The target was the Pcc1-like subunit of the KEOPS complex from Stygiolobus, and the binder was a nanobody of 114 residues. The site combined a target strand, whose backbone was available for hydrogen bonding, with a neighbouring helical surface bearing hydrophobic and charged side chains.

Target sequence: MKISITLRIRTSQPNNVAKIVNVDNINIPRGMEIKVEPTDDDLIVIVSMNIEKPSDILTLKNTADEIIQQINLIEKTLNKVR

Starting nanobody: QVQLVESGGGLVQAGGSLRLSCAASGSASSIDIMGWYRQAPGKQRELVAAIFIDGTIAYADSVKGRFTLSRDNAKNTVYLQMNSLKPEDTAVYYCNVLYGGFYWGQGTQVTVSS

Co-folded model of the target and the binder:
Amino acid sequence: MKISITLRIRTSQPNNVAKIVNVDNINIPRGMEIKVEPTDDDLIVIVSMNIEKPSDILTLKNTADEIIQQINLIEKTLNKVR
Amino acid sequence: QVQLVESGGGLVQAGGSLRLSCAASGSASSIDIMGWYRQAPGKQRELVAAIFIDGTIAYADSVKGRFTLSRDNAKNTVYLQMNSLKPEDTAVYYCNVLYGGFYWGQGTQVTVSS
């Protein structure tokens, strides 16, 4: 069965952040899917995977947390250049 | 040790709604994960929805948009609001928590008639 976490992250630069996140996320666990879509003021991130055992949900959560940390770093880098 | 008390199951017609609740007691600190699994006759148990300590929620694709998980932090209780129920949702629903290890409720039957 496929389980999803949906994250909505406010950003002033949704298109630029989305481009960088998509380039940086080339090593994902087997059976996992990550979708990153910019909107006007937000980045919508959907992390999905097949759960075969209870501990698999921890893998899903850890990946979502890593993406949030990556987005935060990207935001800081983009703000420094300005 | 964590003790789980489940309620809210029953018989409902397709298109109907039910609300499950699970209260966790006996924990001295916040519970890492609380959620629901279900097992239909002849099938493997599957995750339905879970909420993490930081409030992040995960849903099975088969229930997304129809089921809503929520938590009352003060009571260590989670609620599963099940709307637009289908016969395929018929199963025993088990509360599950992660608190130093995985703990399971005894299950509550949900039956959706067509």

All structures and binding outcomes here came from computation, and none was measured. Residues are numbered sequentially along each chain, not by an antibody scheme. Each trial changed the best nanobody so far, called the parent, and was compared with it.

## Trial 1: positions 52 and 58

The first trial put tyrosine in place of Phe52 and asparagine in place of Ala58, both in CDR2. Phe52 had rested against target Ile57 and Lys61, while Ala58 grazed target Ile3, Ser4, Ile5 and Leu60. Predicted affinity decreased sharply, and no reliable complex emerged. Both changes brought polar groups to a largely hydrophobic surface, so either could have been responsible.

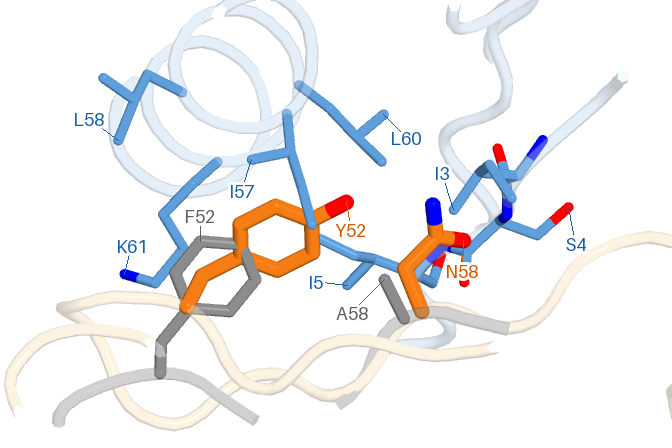
Tyrosine in place of Phe52 and asparagine in place of Ala58 are overlaid on the parent's pose, with old side chains gray, new ones orange, and target residues including Ile5, Ile57 and Lys61 blue. These views use one predicted model apiece and draw its polar contacts as dashes; the text follows the consensus of the predictions, so the two can differ.

## Trial 2: position 59

Phenylalanine went in place of CDR2 Tyr59, whose backbone hydrogen-bonded to that of target Ser4. The change was predicted to be deleterious, and the binding mode became uncertain. A backbone bond does not require the side-chain hydroxyl, so that contact did not explain the loss.

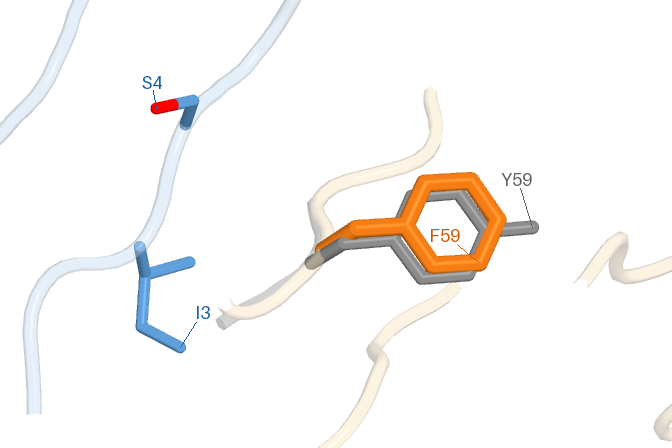
Phenylalanine in place of Tyr59 is shown beside target Ile3 and Ser4.

## Trial 3: positions 52 and 57

This variant had alanine in place of Phe52 and valine in place of the binder's Ile57. The ring had touched target Ile57 and Lys61, whereas the isoleucine only skimmed target Ser4, Ile5 and Thr6. The pair came out far behind in the prediction, without a dependable pose. Lost ring packing was a plausible cause, though the changes were not separated.

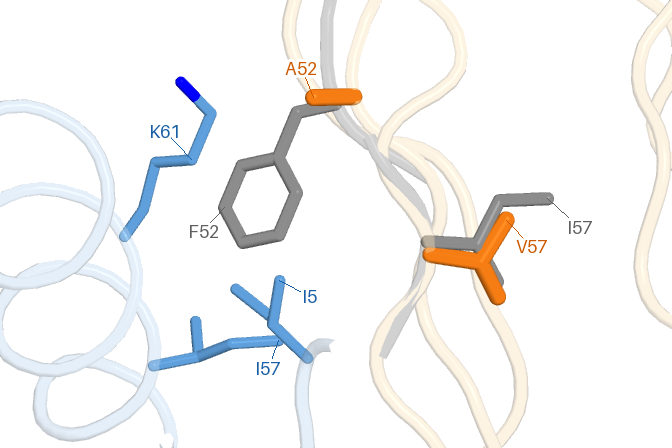
Alanine in place of Phe52 and valine in place of binder Ile57 are overlaid on the parent's pose near target Ile5, Ile57 and Lys61.

## Trial 4: position 52

Leucine in place of Phe52 altered only the side chain lying against target Ile57 and Lys61. It was expected to reduce affinity greatly, and the nanobody could not be placed with confidence. Hydrophobicity alone apparently could not substitute for the broad, flat ring.

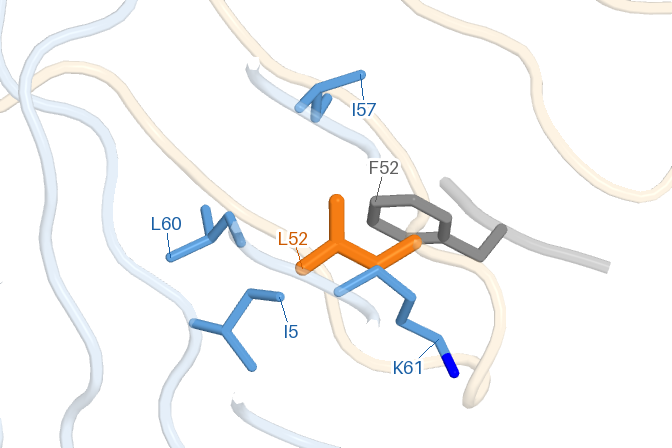
Leucine in place of Phe52 is overlaid on the parent's pose among target Ile5, Ile57, Leu60 and Lys61.

## Trial 5: position 57

Threonine went in place of the binder's Ile57, which had only marginal contact with target Ser4, Ile5 and Thr6. This was predicted to boost binding greatly and was carried forward. Thr57 touched the same residues just as lightly, and framework Leu47 lost contact with target Ile57. Threonine suits exposed strand positions, but the contacts did not account for the gain.

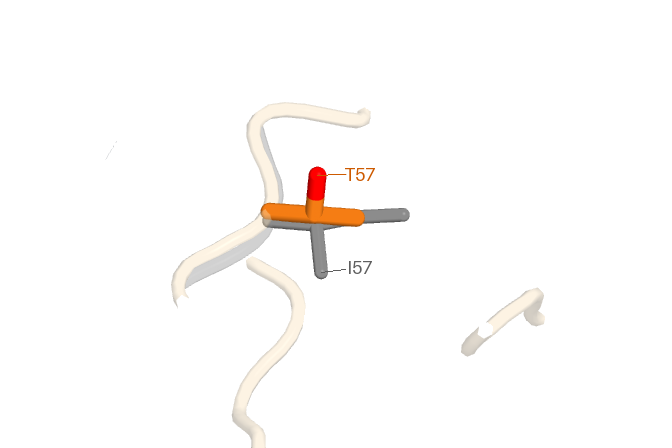
Threonine in place of binder Ile57 is shown with no target residue near enough to draw.

## Trial 6: positions 54 and 59

Histidine in place of Asp54 was combined with phenylalanine in place of Tyr59, the backbone partner of target Ser4. Asp54, in CDR2, had formed a salt bridge with target Lys61 while lying near the like-charged target Asp65. The combination was predicted to be strongly deleterious.

Phe59 kept the backbone bond, but His54 made no stable contact, and target Lys61 exchanged its contact with binder Thr56 for one with Ile33. Losing the salt bridge probably outweighed any relief of repulsion, although Phe59 had already been unfavorable alone.

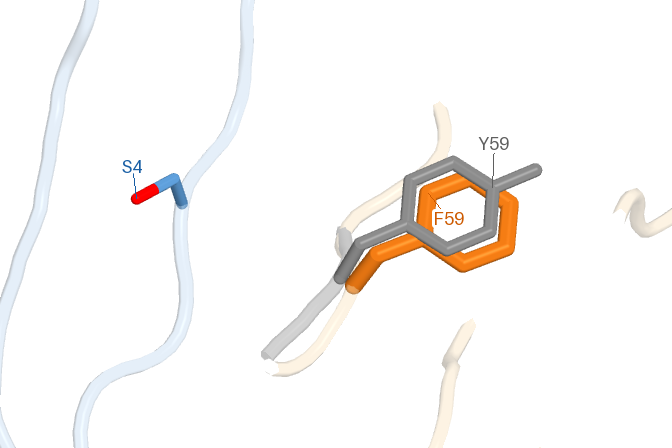
Phenylalanine in place of Tyr59 is shown with target Ser4.

## Trial 7: position 58

Proline went in place of Ala58, which in this parent sat against target Ile5. Predicted affinity fell steeply, and no convincing pose was found. Proline lacks an amide hydrogen and restricts the backbone, so it may have distorted the segment pairing with the target strand.

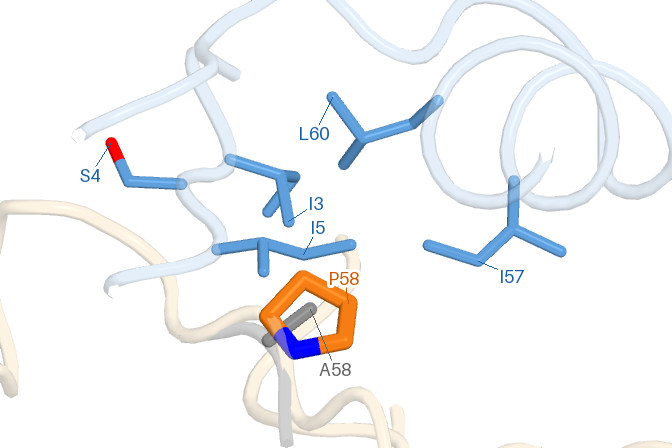
Proline in place of Ala58 is overlaid on the parent's pose near target Ile3, Ser4 and Ile5.

## Trial 8: positions 52 and 59

The changes were serine in place of Phe52, which met target Ile57 and Lys61, and threonine in place of Tyr59, which bonded through its backbone to target Ser4. Together they were predicted to diminish binding severely, leaving the complex poorly defined. Serine probably could not replace the ring's packing, and threonine may have added to the cost.

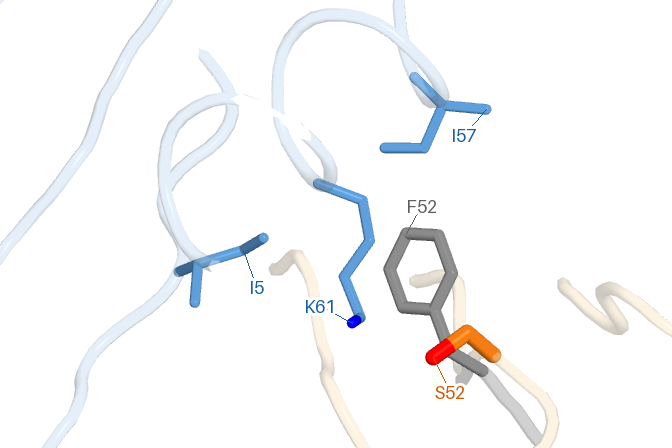
Serine in place of Phe52 is overlaid on the parent's pose beside target Ile5, Ile57 and Lys61.

## Trial 9: position 56

Isoleucine went in place of Thr56, a CDR2 residue touching target Ile5 and Lys61. Predicted affinity increased, and this variant became the parent. Ile56 retained those contacts and also reached target Leu7. The larger, nonpolar side chain likely covered more of the hydrophobic surface between strand and helix.

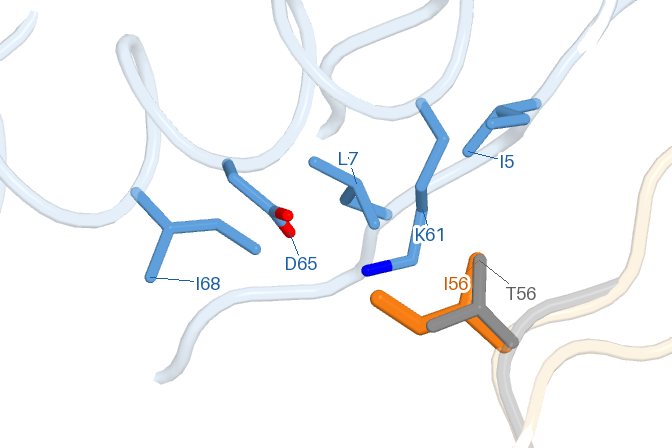
Isoleucine in place of Thr56 is shown among target Ile5, Leu7, Lys61, Asp65 and Ile68.

## Trial 10: positions 98 and 101

CDR3 received tyrosine in place of Leu98, which lay against target Leu58, and aspartate in place of Gly101, which had no consistent target contact. The pair was predicted to be beneficial, and both changes were kept.

Tyr98 still met target Leu58, and Asp101 remained unengaged. Binder Phe102 gained contact with target Ile57, while framework Asp61 stopped packing against target Lys2. The loop may have settled better on the helix, but neither change could be credited alone.

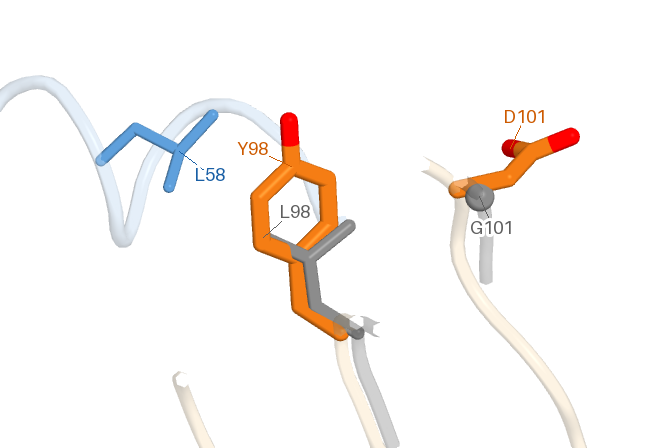
Tyrosine in place of Leu98 and aspartate in place of Gly101 are shown with target Leu58.

## Trial 11: position 52

Leucine in place of Phe52 was tried on this newer parent, where the ring touched target Ile5 as well as Ile57 and Lys61. It came out far behind in the prediction, again with no trustworthy pose. The intervening changes had apparently not relaxed the need for the ring.

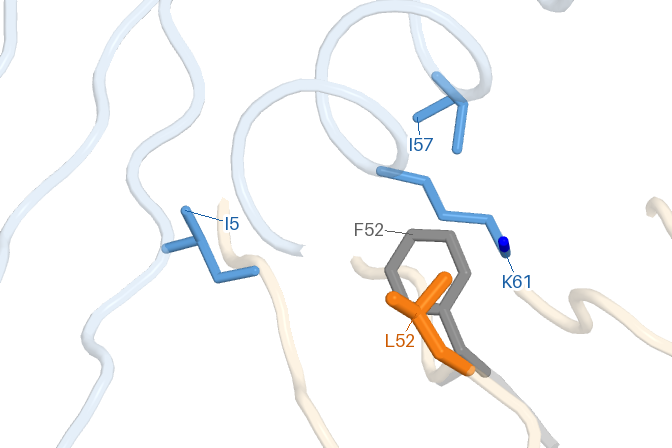
Leucine in place of Phe52 is shown near target Ile5, Ile57 and Lys61.

## Trial 12: positions 54 and 102

Glycine went in place of Asp54, the salt-bridge partner of target Lys61, and histidine in place of Phe102, which covered target Pro54, Ser55 and Ile57. The changes were expected to reduce affinity substantially.

Gly54 had no lasting contact, and His102 reached only target Pro54. Binder Ile56 lost target Lys61, although Ile33 and Ala58 gained packing. The missing charge pair and the smaller, more polar ring could both have contributed.

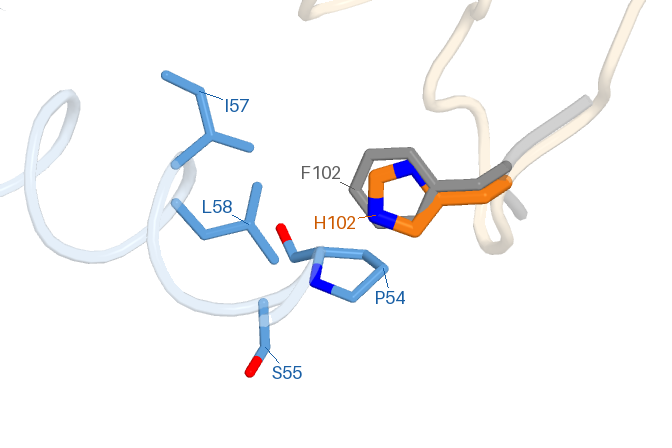
Histidine in place of Phe102 is shown beside target Pro54, Ser55, Ile57 and Leu58.

## Trial 13: position 58

Glutamine went in place of Ala58, which lightly brushed target Ile3, Ser4, Ile5, Ile57 and Leu60. Predicted affinity decreased greatly, and the pose was unresolved. A long polar side chain probably fitted poorly in this confined, mostly nonpolar space.

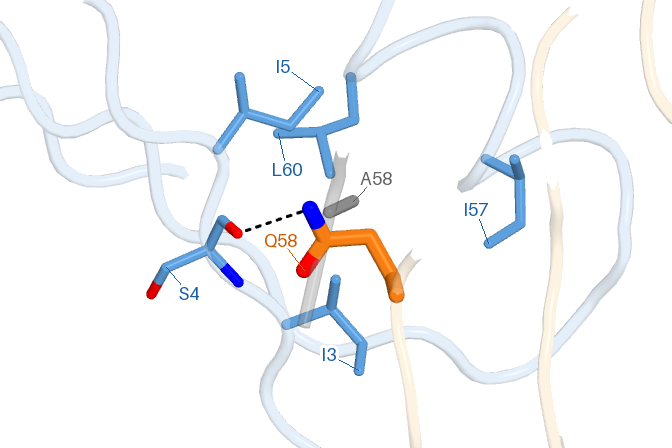
Glutamine in place of Ala58 is shown among target Ile3, Ser4, Ile5, Ile57 and Leu60.

## Trial 14: positions 58 and 98

Leucine in place of Ala58, at that same lightly contacted patch, accompanied valine in place of Tyr98, the neighbour of target Leu58. The pair was predicted to diminish binding sharply.

The new leucine pressed against target Ile3 and Ile5, and Val98 still touched target Leu58. Other contacts formed too, but binder Ala50, Phe52 and Ile56 lost target Ile57, Ile5 and Leu7, respectively. Extra bulk at 58 may have displaced CDR2, though valine's share was unknown.

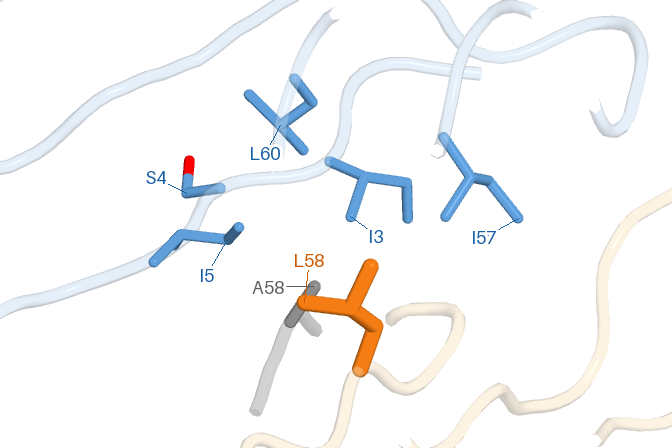
Leucine in place of Ala58 is shown among target Ile3, Ser4, Ile5, Ile57 and Leu60.

## Trial 15: position 52

Isoleucine went in place of Phe52, the ring against target Ile5, Ile57 and Lys61. The change was predicted to be highly deleterious.

Ile52 kept those partners, added target Leu60 and made a backbone hydrogen bond to target Lys61. However, that lysine lost both its salt bridge with binder Asp54 and its packing with Ile56. The branched side chain seemed to rearrange the loop at a cost that the new contacts did not repay.

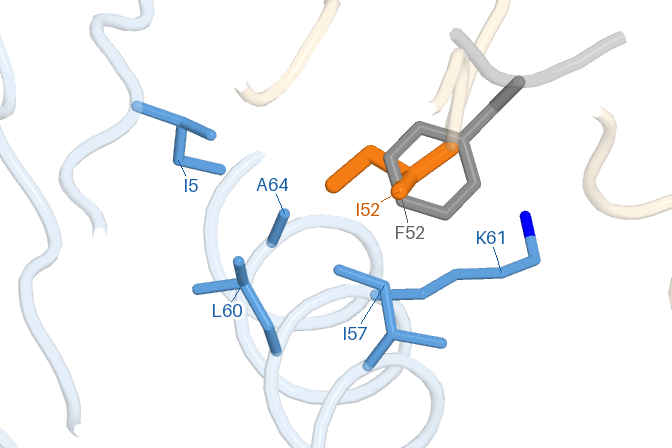
Isoleucine in place of Phe52 is shown with target Ile5, Ile57, Leu60, Lys61 and Ala64.

## Trial 16: position 102

Alanine went in place of Phe102, which lay over target Pro54, Ser55 and Ile57. Predicted affinity decreased. Ala102 made no persistent contact, and binder Ala50, Phe52 and Tyr98 each lost some packing. This suggested that the ring both covered the helix and helped seat other interface residues.

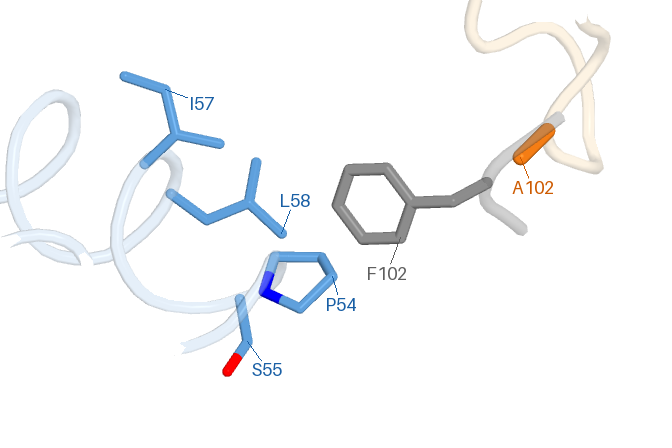
Alanine in place of Phe102 is shown near target Pro54, Ser55, Ile57 and Leu58.

## Trial 17: positions 29 and 57

Glycine went in place of CDR1 Ser29, which had no regular target contact, and isoleucine in place of Thr57, which grazed target Ser4, Ile5 and Thr6. The pair was predicted to be roughly neutral, and the parent was retained.

Contacts at both positions stayed the same, while binder Phe52 lost target Ile5 and Asp61 regained packing against target Lys2. Threonine's earlier advantage may have depended on context, or Gly29 may have offset its removal.

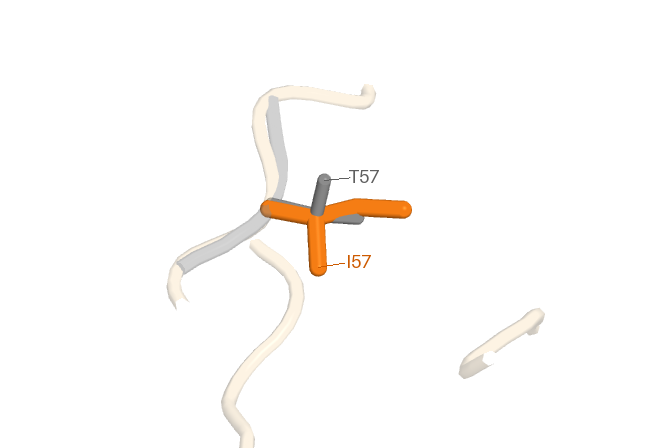
Isoleucine in place of Thr57 is shown with no target residue close enough to draw.

## The resulting design

The best design came from trial 10 and carried Ile56, Thr57, Tyr98 and Asp101. It came out far ahead of the starting nanobody in the prediction, with a confidently modelled interface.

Final nanobody: QVQLVESGGGLVQAGGSLRLSCAASGSASSIDIMGWYRQAPGKQRELVAAIFIDGITAYADSVKGRFTLSRDNAKNTVYLQMNSLKPEDTAVYYCNVYYGDFYWGQGTQVTVSS

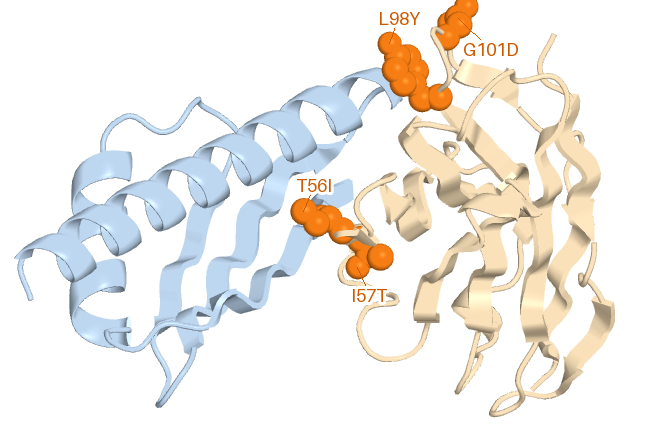
The whole final complex is shown with the target pale blue, the binder pale orange and side chains differing from the start as orange spheres.

The predictions favored a binder that paired its backbone with the target strand, through Tyr59 to target Ser4 and Asp61 to target Lys2, and covered the adjacent hydrophobic surface. They preferred phenylalanine at 52 against target Ile5, Ile57 and Lys61, isoleucine at 56 reaching target Leu7, and phenylalanine at 102 over target Pro54. Asp54 opposite target Lys61 and Tyr98 against target Leu58 were also supported, though only by paired changes. Threonine at 57 helped in at least one background.

The predictions disfavored every replacement tried for Phe52, as well as removing the Tyr59 hydroxyl or shrinking Phe102. They also favored keeping alanine at 58, since every variant with proline or a larger side chain there fell far behind, even when it made new contacts.